Researcher: A loop glutamate, touched by both antibody chains, marks this site on a stress-response A/B barrel domain-containing protein from Chytridiomycetaceae.

The target sequence is: MVLIHTVAFTQLETATEAQIDAASAALSALAQSIESVEKVYFGRTFTTQRAKGYTHQLVVHLRGKDDLDVYAKHPEHVSVIQNHMVRIFDTANALAMDFEC

The starting antibody Fv is: VH: EVQLQESGPSLVKPSQTLSLTCSVTGDSVTRIRISWIRKFPGNKLEYMGYIRYSGKTRYHPSLKSRISITRDTSKNQHYLQLSSVTTEDTATYYCANTHLDYWGEGTLVTVSA VL: DIVLTQSPATLSVTPGDSVSLSCRASQSVSTALHWYQQKSHESPRLLIKYATKLQSGIPSRFSGSGSGTDFTLSINSVETEDFGMYFCQQDFVFPSTFGGGTKLEIK

This is the structural model for those sequences.
Amino acid sequence: MVLIHTVAFTQLETATEAQIDAASAALSALAQSIESVEKVYFGRTFTTQRAKGYTHQLVVHLRGKDDLDVYAKHPEHVSVIQNHMVRIFDTANALAMDFEC
Amino acid sequence: EVQLQESGPSLVKPSQTLSLTCSVTGDSVTRIRISWIRKFPGNKLEYMGYIRYSGKTRYHPSLKSRISITRDTSKNQHYLQLSSVTTEDTATYYCANTHLDYWGEGTLVTVSA
Amino acid sequence: DIVLTQSPATLSVTPGDSVSLSCRASQSVSTALHWYQQKSHESPRLLIKYATKLQSGIPSRFSGSGSGTDFTLSINSVETEDFGMYFCQQDFVFPSTFGGGTKLEIK
């Protein structure tokens, strides 16, 4: 059983390509620094007509739904949000969806 | 639900390689992490390392030079190898799933000349 | 490595007594602290996940509390099948570590 934790983000107009690349690297590093993280995928959508204005998708595989709270509060996760994501994405309107498989 | 069963020799000579197999069966055996844990005489538990379902591994630093955890996904089998064993490696060896809520029965491995 | 110190090492009780087992971490593990029972000749059994979450099939006389560095497993009215070893485990920081255990034995 794996939790599929999905978040869609809208890139702020002021975000630079370098900032996005740095965020991508920081998100990917969470698989090494947070024990509950199995895999991280992050990328720009190539389909835009049904994307509702979202530009990027994060997909995190967690060990299971019981891990979500510890993951969300983890200092490394909070650090990525504060140092990267809030500067380049509209985090207030981020869309999150979760399911186990 | 997941069932795990360890198998391998119960006696290994010093300097040899200890090799164990964990056979995994049951529901949802894909996308699980398999951990190896051993219990020493005196009831001390040591987390040895794991393999993620992606194939990536992490090993306890004290074992990193001697340990290898691998798998064969087509057989749902996971393997532990521990090289250059000494009598201090005598323990009951367990495999367990992602959250350590399902454990194998354990197998006692004695390292003796 | 995060050291988990369990106390007492041995707890001798009569069935019907209520007990508390302590686990102290050398640094914060948030709520990523889990409790196991191991009886003689058996594999460990997960009782409590994430400090307080009682696992399916575990009797309600078991409960857990704590966060950060100080954690407690409580057994309300010990039954004869409860005697054995109890371990705490953290998986917040790699490598995961176990406490030294508390032996619950009949008085």

How do they meet?

Modeller: All structures and binding effects here come from a computer model's assessment of the interface, not from measurement. Numbering is sequential along each chain, and residues without a heavy-chain or light-chain label belong to the target. Your glutamate is Glu35. The heavy chain also covers strand residues Val2, Glu38, Lys39 and His61, the light chain meets helical Asp66, Asp67 and Val70, and both reach Arg63.

Researcher: With that design as the reference, what do heavy-chain R52M and light-chain F94A do?

Modeller: Predicted affinity decreases sharply. In the reference, heavy-chain Arg52 hydrogen-bonds to the Ala31 and Val37 backbones, which methionine's side chain cannot do, and light-chain Phe94 rests against Glu35. The mutant cannot be placed reliably, so its contacts are unknown.

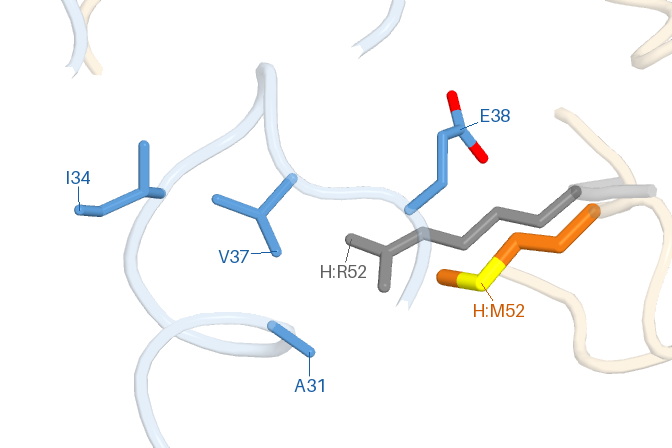
Heavy-chain R52M laid onto the earlier pose near Ala31 and Val37, with the old side chain gray, the new one orange and target residues blue. Dashes in these pictures mark polar contacts in a single prediction; a bond that most other predictions lack is treated as absent in the text.

Researcher: And heavy-chain Y53W?

Modeller: Computed binding goes far down. Heavy-chain Tyr53 fits among Val2, Glu38, Lys39 and His61, hydrogen-bonding to the histidine. Tryptophan may be too bulky, though there is no trustworthy pose to check.

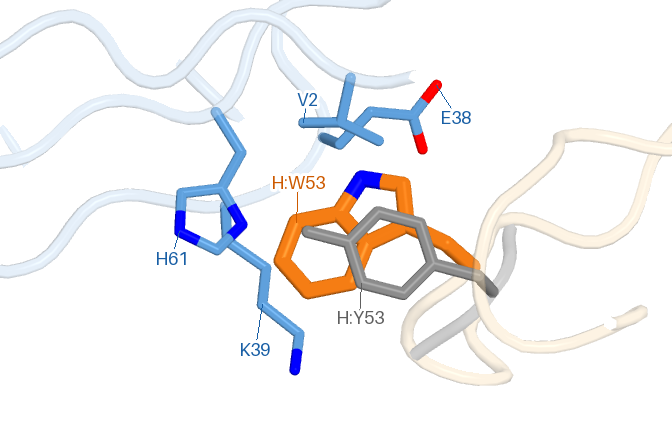
Heavy-chain Y53W laid onto the earlier pose, with Val2, Glu38, Lys39 and His61.

Researcher: What about light-chain D91R and V93T?

Modeller: Predicted affinity increases, and this mutant becomes the reference. Light-chain position 91 trades a salt bridge with Arg63 for one with Glu35, despite putting a positive charge near Arg63. The threonine hydrogen-bonds to His74, where valine had no lasting contact. Either edit could be responsible.

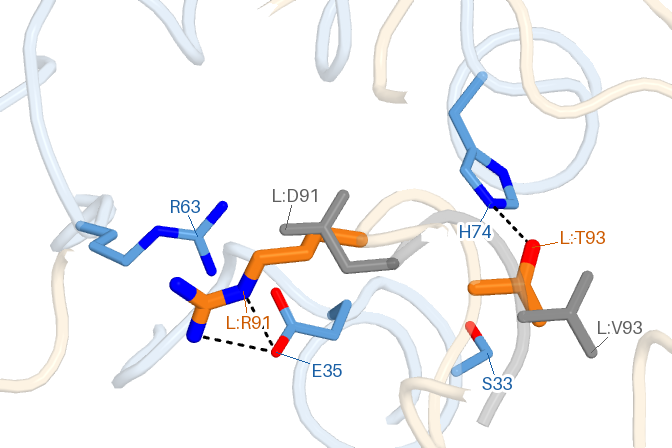
Light-chain D91R and V93T, with Glu35, Arg63 and His74.

Researcher: Heavy-chain S54I with light-chain F94N?

Modeller: Computed binding goes up, and both edits are kept. Isoleucine lies against Lys39, which the reference's serine does not steadily touch. Asparagine retains phenylalanine's Glu35 contact and backbone bond to Ser33, while its amide adds a hydrogen bond to the Gln32 backbone.

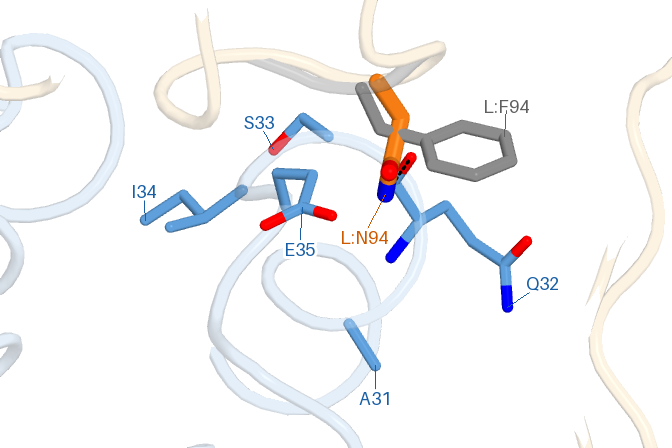
Light-chain F94N, with Gln32, Ser33 and Glu35.

Researcher: How do light-chain Y50K and R91F fare?

Modeller: Predicted affinity decreases greatly. The edits remove a tyrosine that covers Asp66, Asp67 and Val70 and hydrogen-bonds to Asp67, along with an arginine paired with Glu35. Either loss may matter, but no dependable pose emerges.

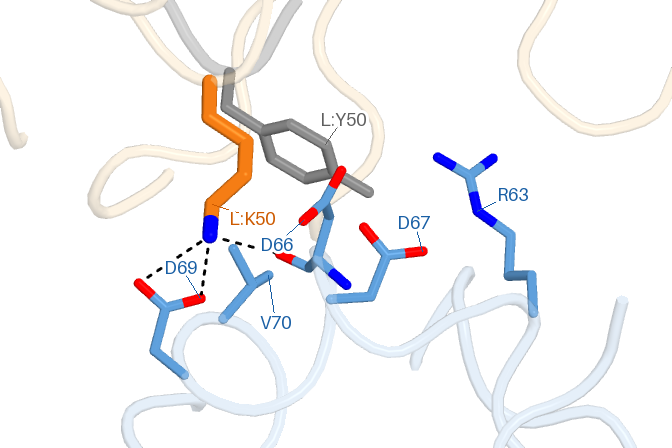
Light-chain Y50K, with Asp66, Asp67 and Val70.

Researcher: And heavy-chain R58H with light-chain Y50I?

Modeller: Computed binding goes down steeply, and the pose shifts. Histidine only grazes Gln32, whereas the arginine bonds to the Ala31 and Val37 backbones. Isoleucine merely brushes Asp66 and Asp67, and lacks tyrosine's hydrogen-bonding hydroxyl.

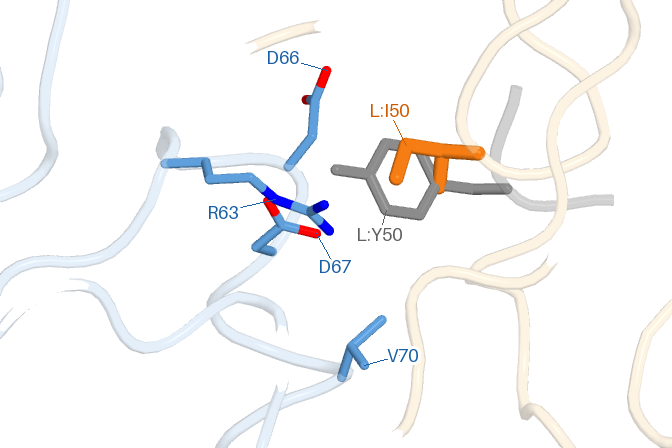
Light-chain Y50I, with Asp66, Asp67 and Val70.

Researcher: What follows from light-chain T93S and N94H?

Modeller: Predicted affinity decreases. Serine loses threonine's hydrogen bond to His74, and histidine keeps the backbone link to Ser33 but loses the bond to Gln32. Both replacements are polar, which suggests that shape matters too.

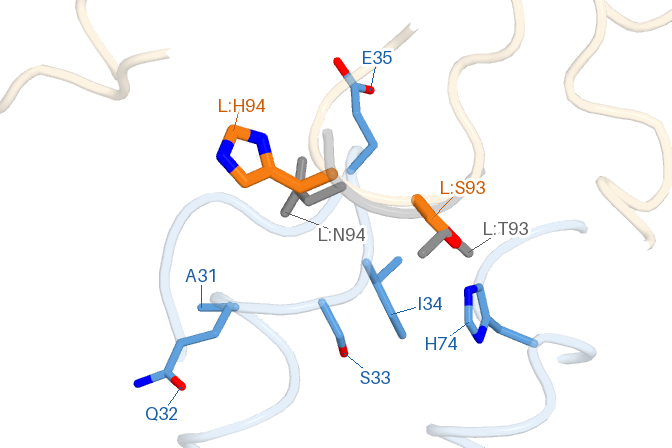
Light-chain T93S and N94H, with Gln32, Ser33 and His74.

Researcher: Heavy-chain Y53L with light-chain S96P?

Modeller: Computed binding goes down. Leucine gives up tyrosine's packing against Val2, His61 and Cys101, and its backbone hydrogen bond to Glu38. Proline touches Glu35 as serine does, so leucine looks the likelier cause, although proline could also constrain its loop.

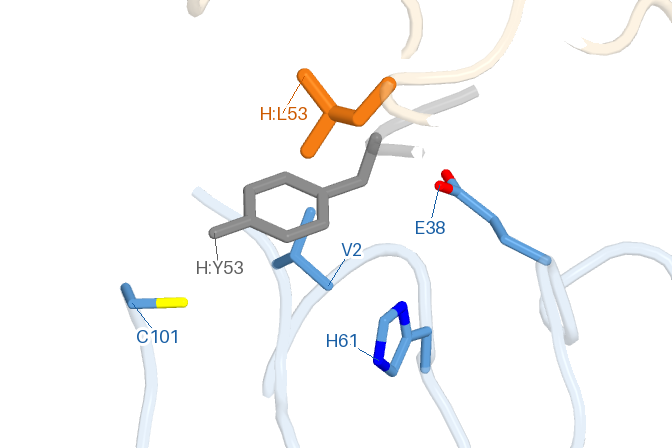
Heavy-chain Y53L, with Val2, Glu38, His61 and Cys101.

Researcher: What about heavy-chain Y53K with light-chain K53N?

Modeller: Predicted affinity is about unchanged, so the reference stays. The new lysine preserves the Val2 contact and the backbone bond to Glu38, suggesting that a ring is not essential. The light chain loses a salt bridge to Asp66, with no evident net cost in this pairing.

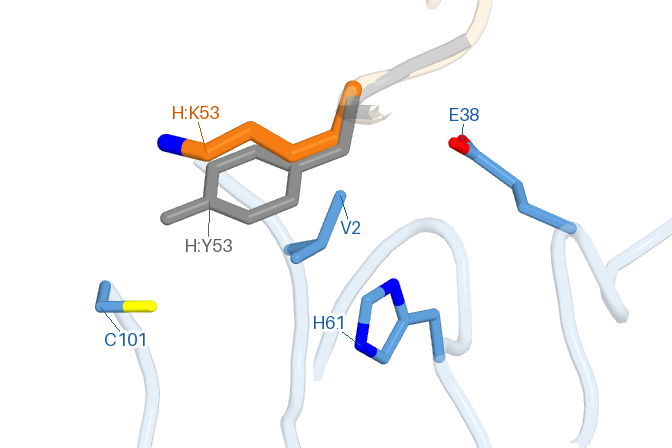
Heavy-chain Y53K, with Val2, Glu38, His61 and Cys101.

Researcher: And heavy-chain T98Y?

Modeller: Computed binding holds roughly level, and the edit is not kept. Threonine skims Arg63, while tyrosine presses against Glu38 and Arg63 and bonds to the Glu35 backbone. However, heavy-chain Tyr53 loses contacts with Val2, Glu38 and His61, perhaps cancelling the gain.

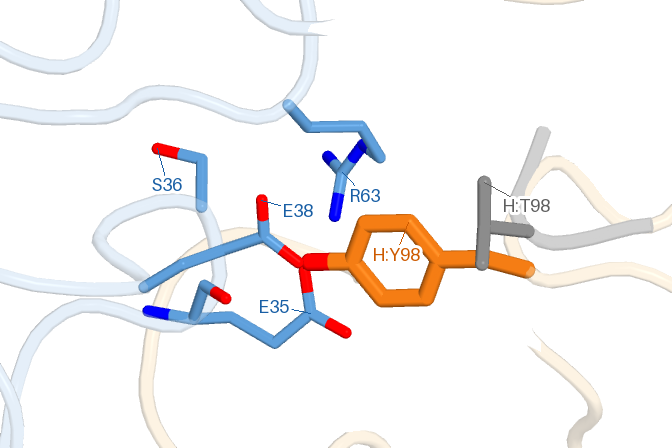
Heavy-chain T98Y, with Glu35, Glu38 and Arg63.

Researcher: What does heavy-chain R58N do?

Modeller: Predicted affinity increases greatly, making this the new reference. Arginine bonds to the Ala31 and Val37 backbones; the shorter asparagine bonds to the Ala31 backbone and to Gln32. Heavy-chain Arg33 also gains a salt bridge to Glu35 and a bond to its backbone. The compact amide may let neighbouring residues settle against this loop.

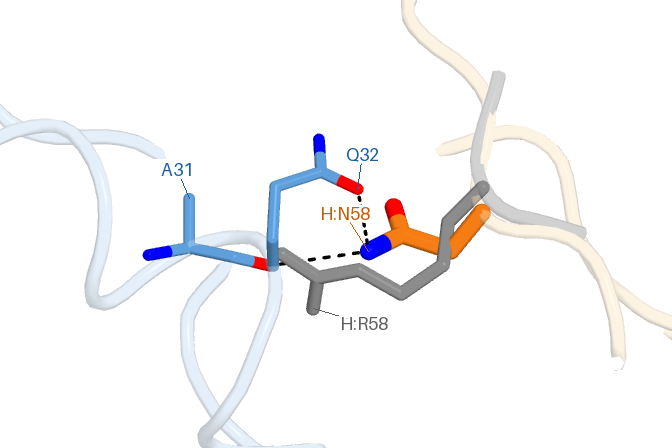
Heavy-chain R58N, with the old binder laid onto the new pose beside Ala31 and Gln32.

Researcher: Heavy-chain R31H and R33D?

Modeller: Computed binding goes down markedly. Heavy-chain Arg31 contacts Val2 and Cys101, and heavy-chain Arg33 pairs with both Glu35 and Glu38. Neither replacement holds a stable contact, and those glutamates plausibly repel the aspartate.

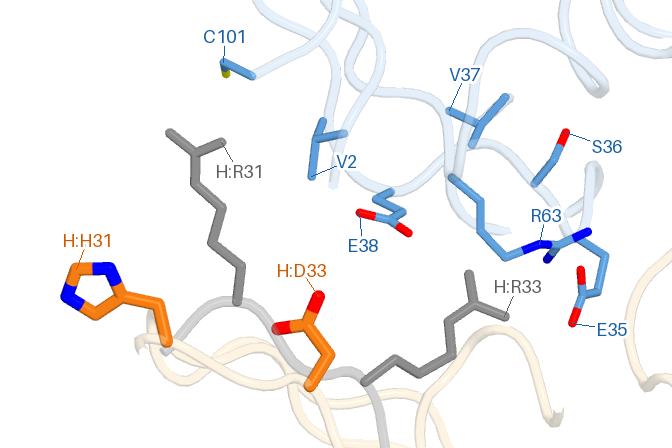
Heavy-chain R31H and R33D, with Val2, Glu35, Glu38 and Cys101.

Researcher: How about heavy-chain R52Q with light-chain N94D?

Modeller: There is a large decrease in predicted affinity. Glutamine bonds to the backbone of Val37 instead of Glu38. Aspartate resembles asparagine in shape, but its side chain cannot donate the hydrogen bond to Gln32, and it brings negative charge close to Glu35.

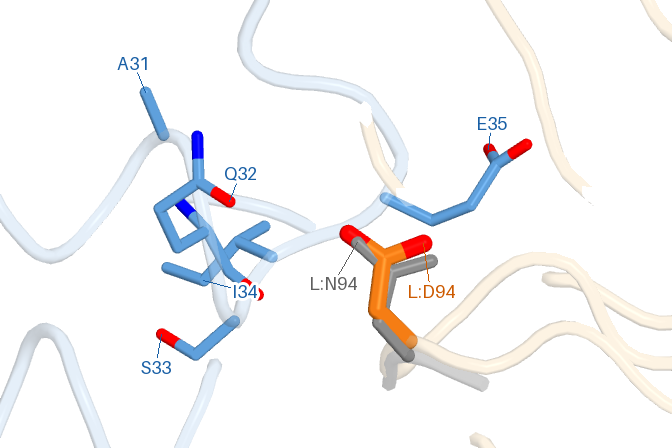
Light-chain N94D, with Gln32, Ser33 and Glu35.

Researcher: And heavy-chain R52L with light-chain N94E?

Modeller: Computed binding again goes far down. Both replacements still touch the target, but the hydrogen bonds to the Glu38 and Gln32 backbones disappear, as do two heavy-chain residues' hydrogen bonds to Glu35. Packing alone seems a poor substitute.

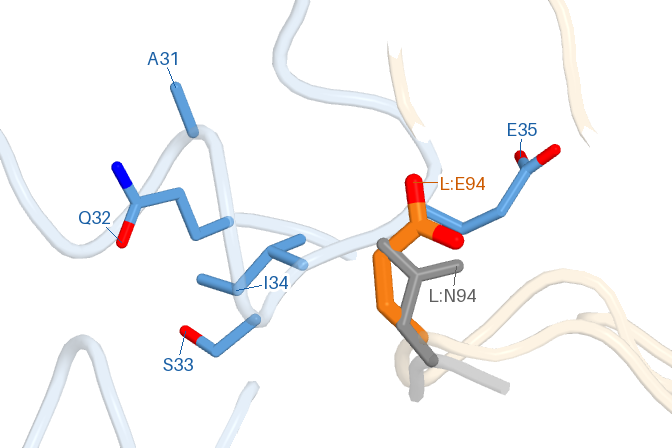
Light-chain N94E, with Gln32, Ser33 and Glu35.

Researcher: Heavy-chain R33Y with light-chain N94R?

Modeller: Predicted affinity decreases sharply. The new arginine bonds extensively to the backbone between Ala31 and Val37, and tyrosine hydrogen-bonds to Glu38. But heavy-chain Arg33's salt bridges to Glu35 and Glu38 are gone, which may outweigh those additions.

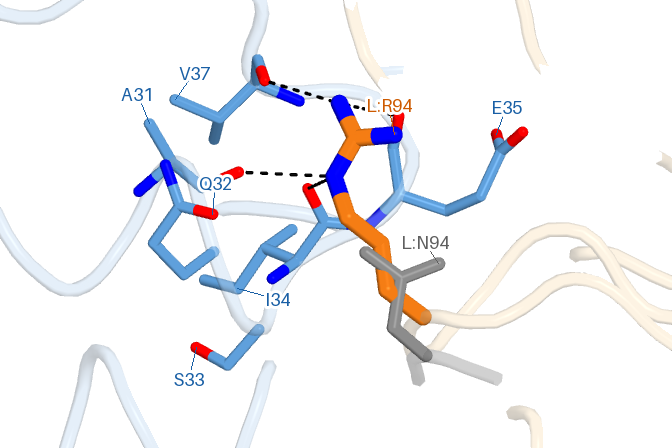
Light-chain N94R, with Ala31, Ile34, Glu35 and Val37.

Researcher: What about light-chain R91D and N94F?

Modeller: Computed binding goes down heavily. Both edits restore starting residues: aspartate forms its salt bridge with Arg63, giving up arginine's with Glu35, and phenylalanine loses the bond to the Gln32 backbone. Heavy-chain Asn58 also lets go of Gln32.

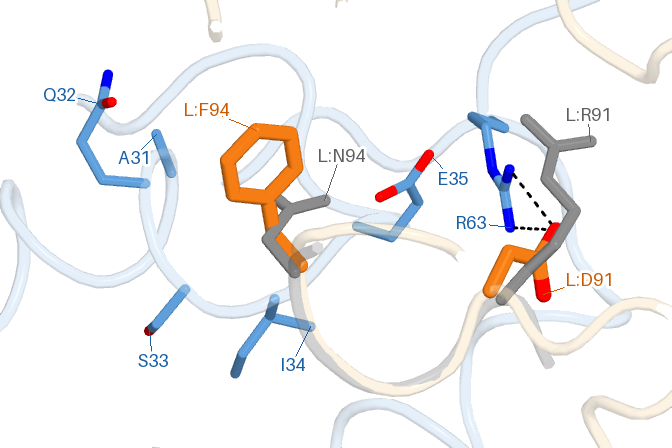
Light-chain R91D and N94F, with Gln32, Glu35 and Arg63.

Researcher: Which design comes out best?

Modeller: The one carrying heavy-chain S54I and R58N with light-chain D91R, V93T and F94N. Its predicted affinity is far above the start's, and its interface is modelled with confidence.

Its sequence is: VH: EVQLQESGPSLVKPSQTLSLTCSVTGDSVTRIRISWIRKFPGNKLEYMGYIRYIGKTNYHPSLKSRISITRDTSKNQHYLQLSSVTTEDTATYYCANTHLDYWGEGTLVTVSA VL: DIVLTQSPATLSVTPGDSVSLSCRASQSVSTALHWYQQKSHESPRLLIKYATKLQSGIPSRFSGSGSGTDFTLSINSVETEDFGMYFCQQRFTNPSTFGGGTKLEIK

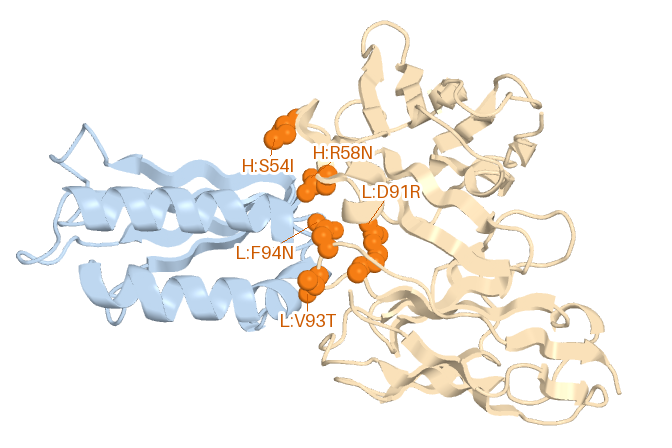
The whole final complex, with the target pale blue, the binder pale orange and side chains that differ from the start as orange spheres.

Researcher: So what does this target want from a binder?

Modeller: The predictions favor positive charge around Glu35 and Glu38, supplied by heavy-chain Arg33 and light-chain Arg91, even with Arg63 nearby. They favor compact, neutral hydrogen-bonding side chains alongside: heavy-chain Asn58 and light-chain Asn94 at Gln32, and light-chain Thr93 at His74. Of the retained edits, only heavy-chain R58N shows its benefit in isolation.

Around that core, heavy-chain Arg31, Arg52, Tyr53 and Ile54 cover the strands, while light-chain Tyr50 offers a ring and a hydroxyl to the Asp66 and Asp67 patch. At heavy-chain position 53, lysine appears tolerable, but tryptophan and probably leucine do not. Judging from paired edits, the predictions also favor keeping acids away from the glutamates, avoiding rings at light-chain position 94, and preserving hydrogen bonds to the target's backbone over trading them for packing alone.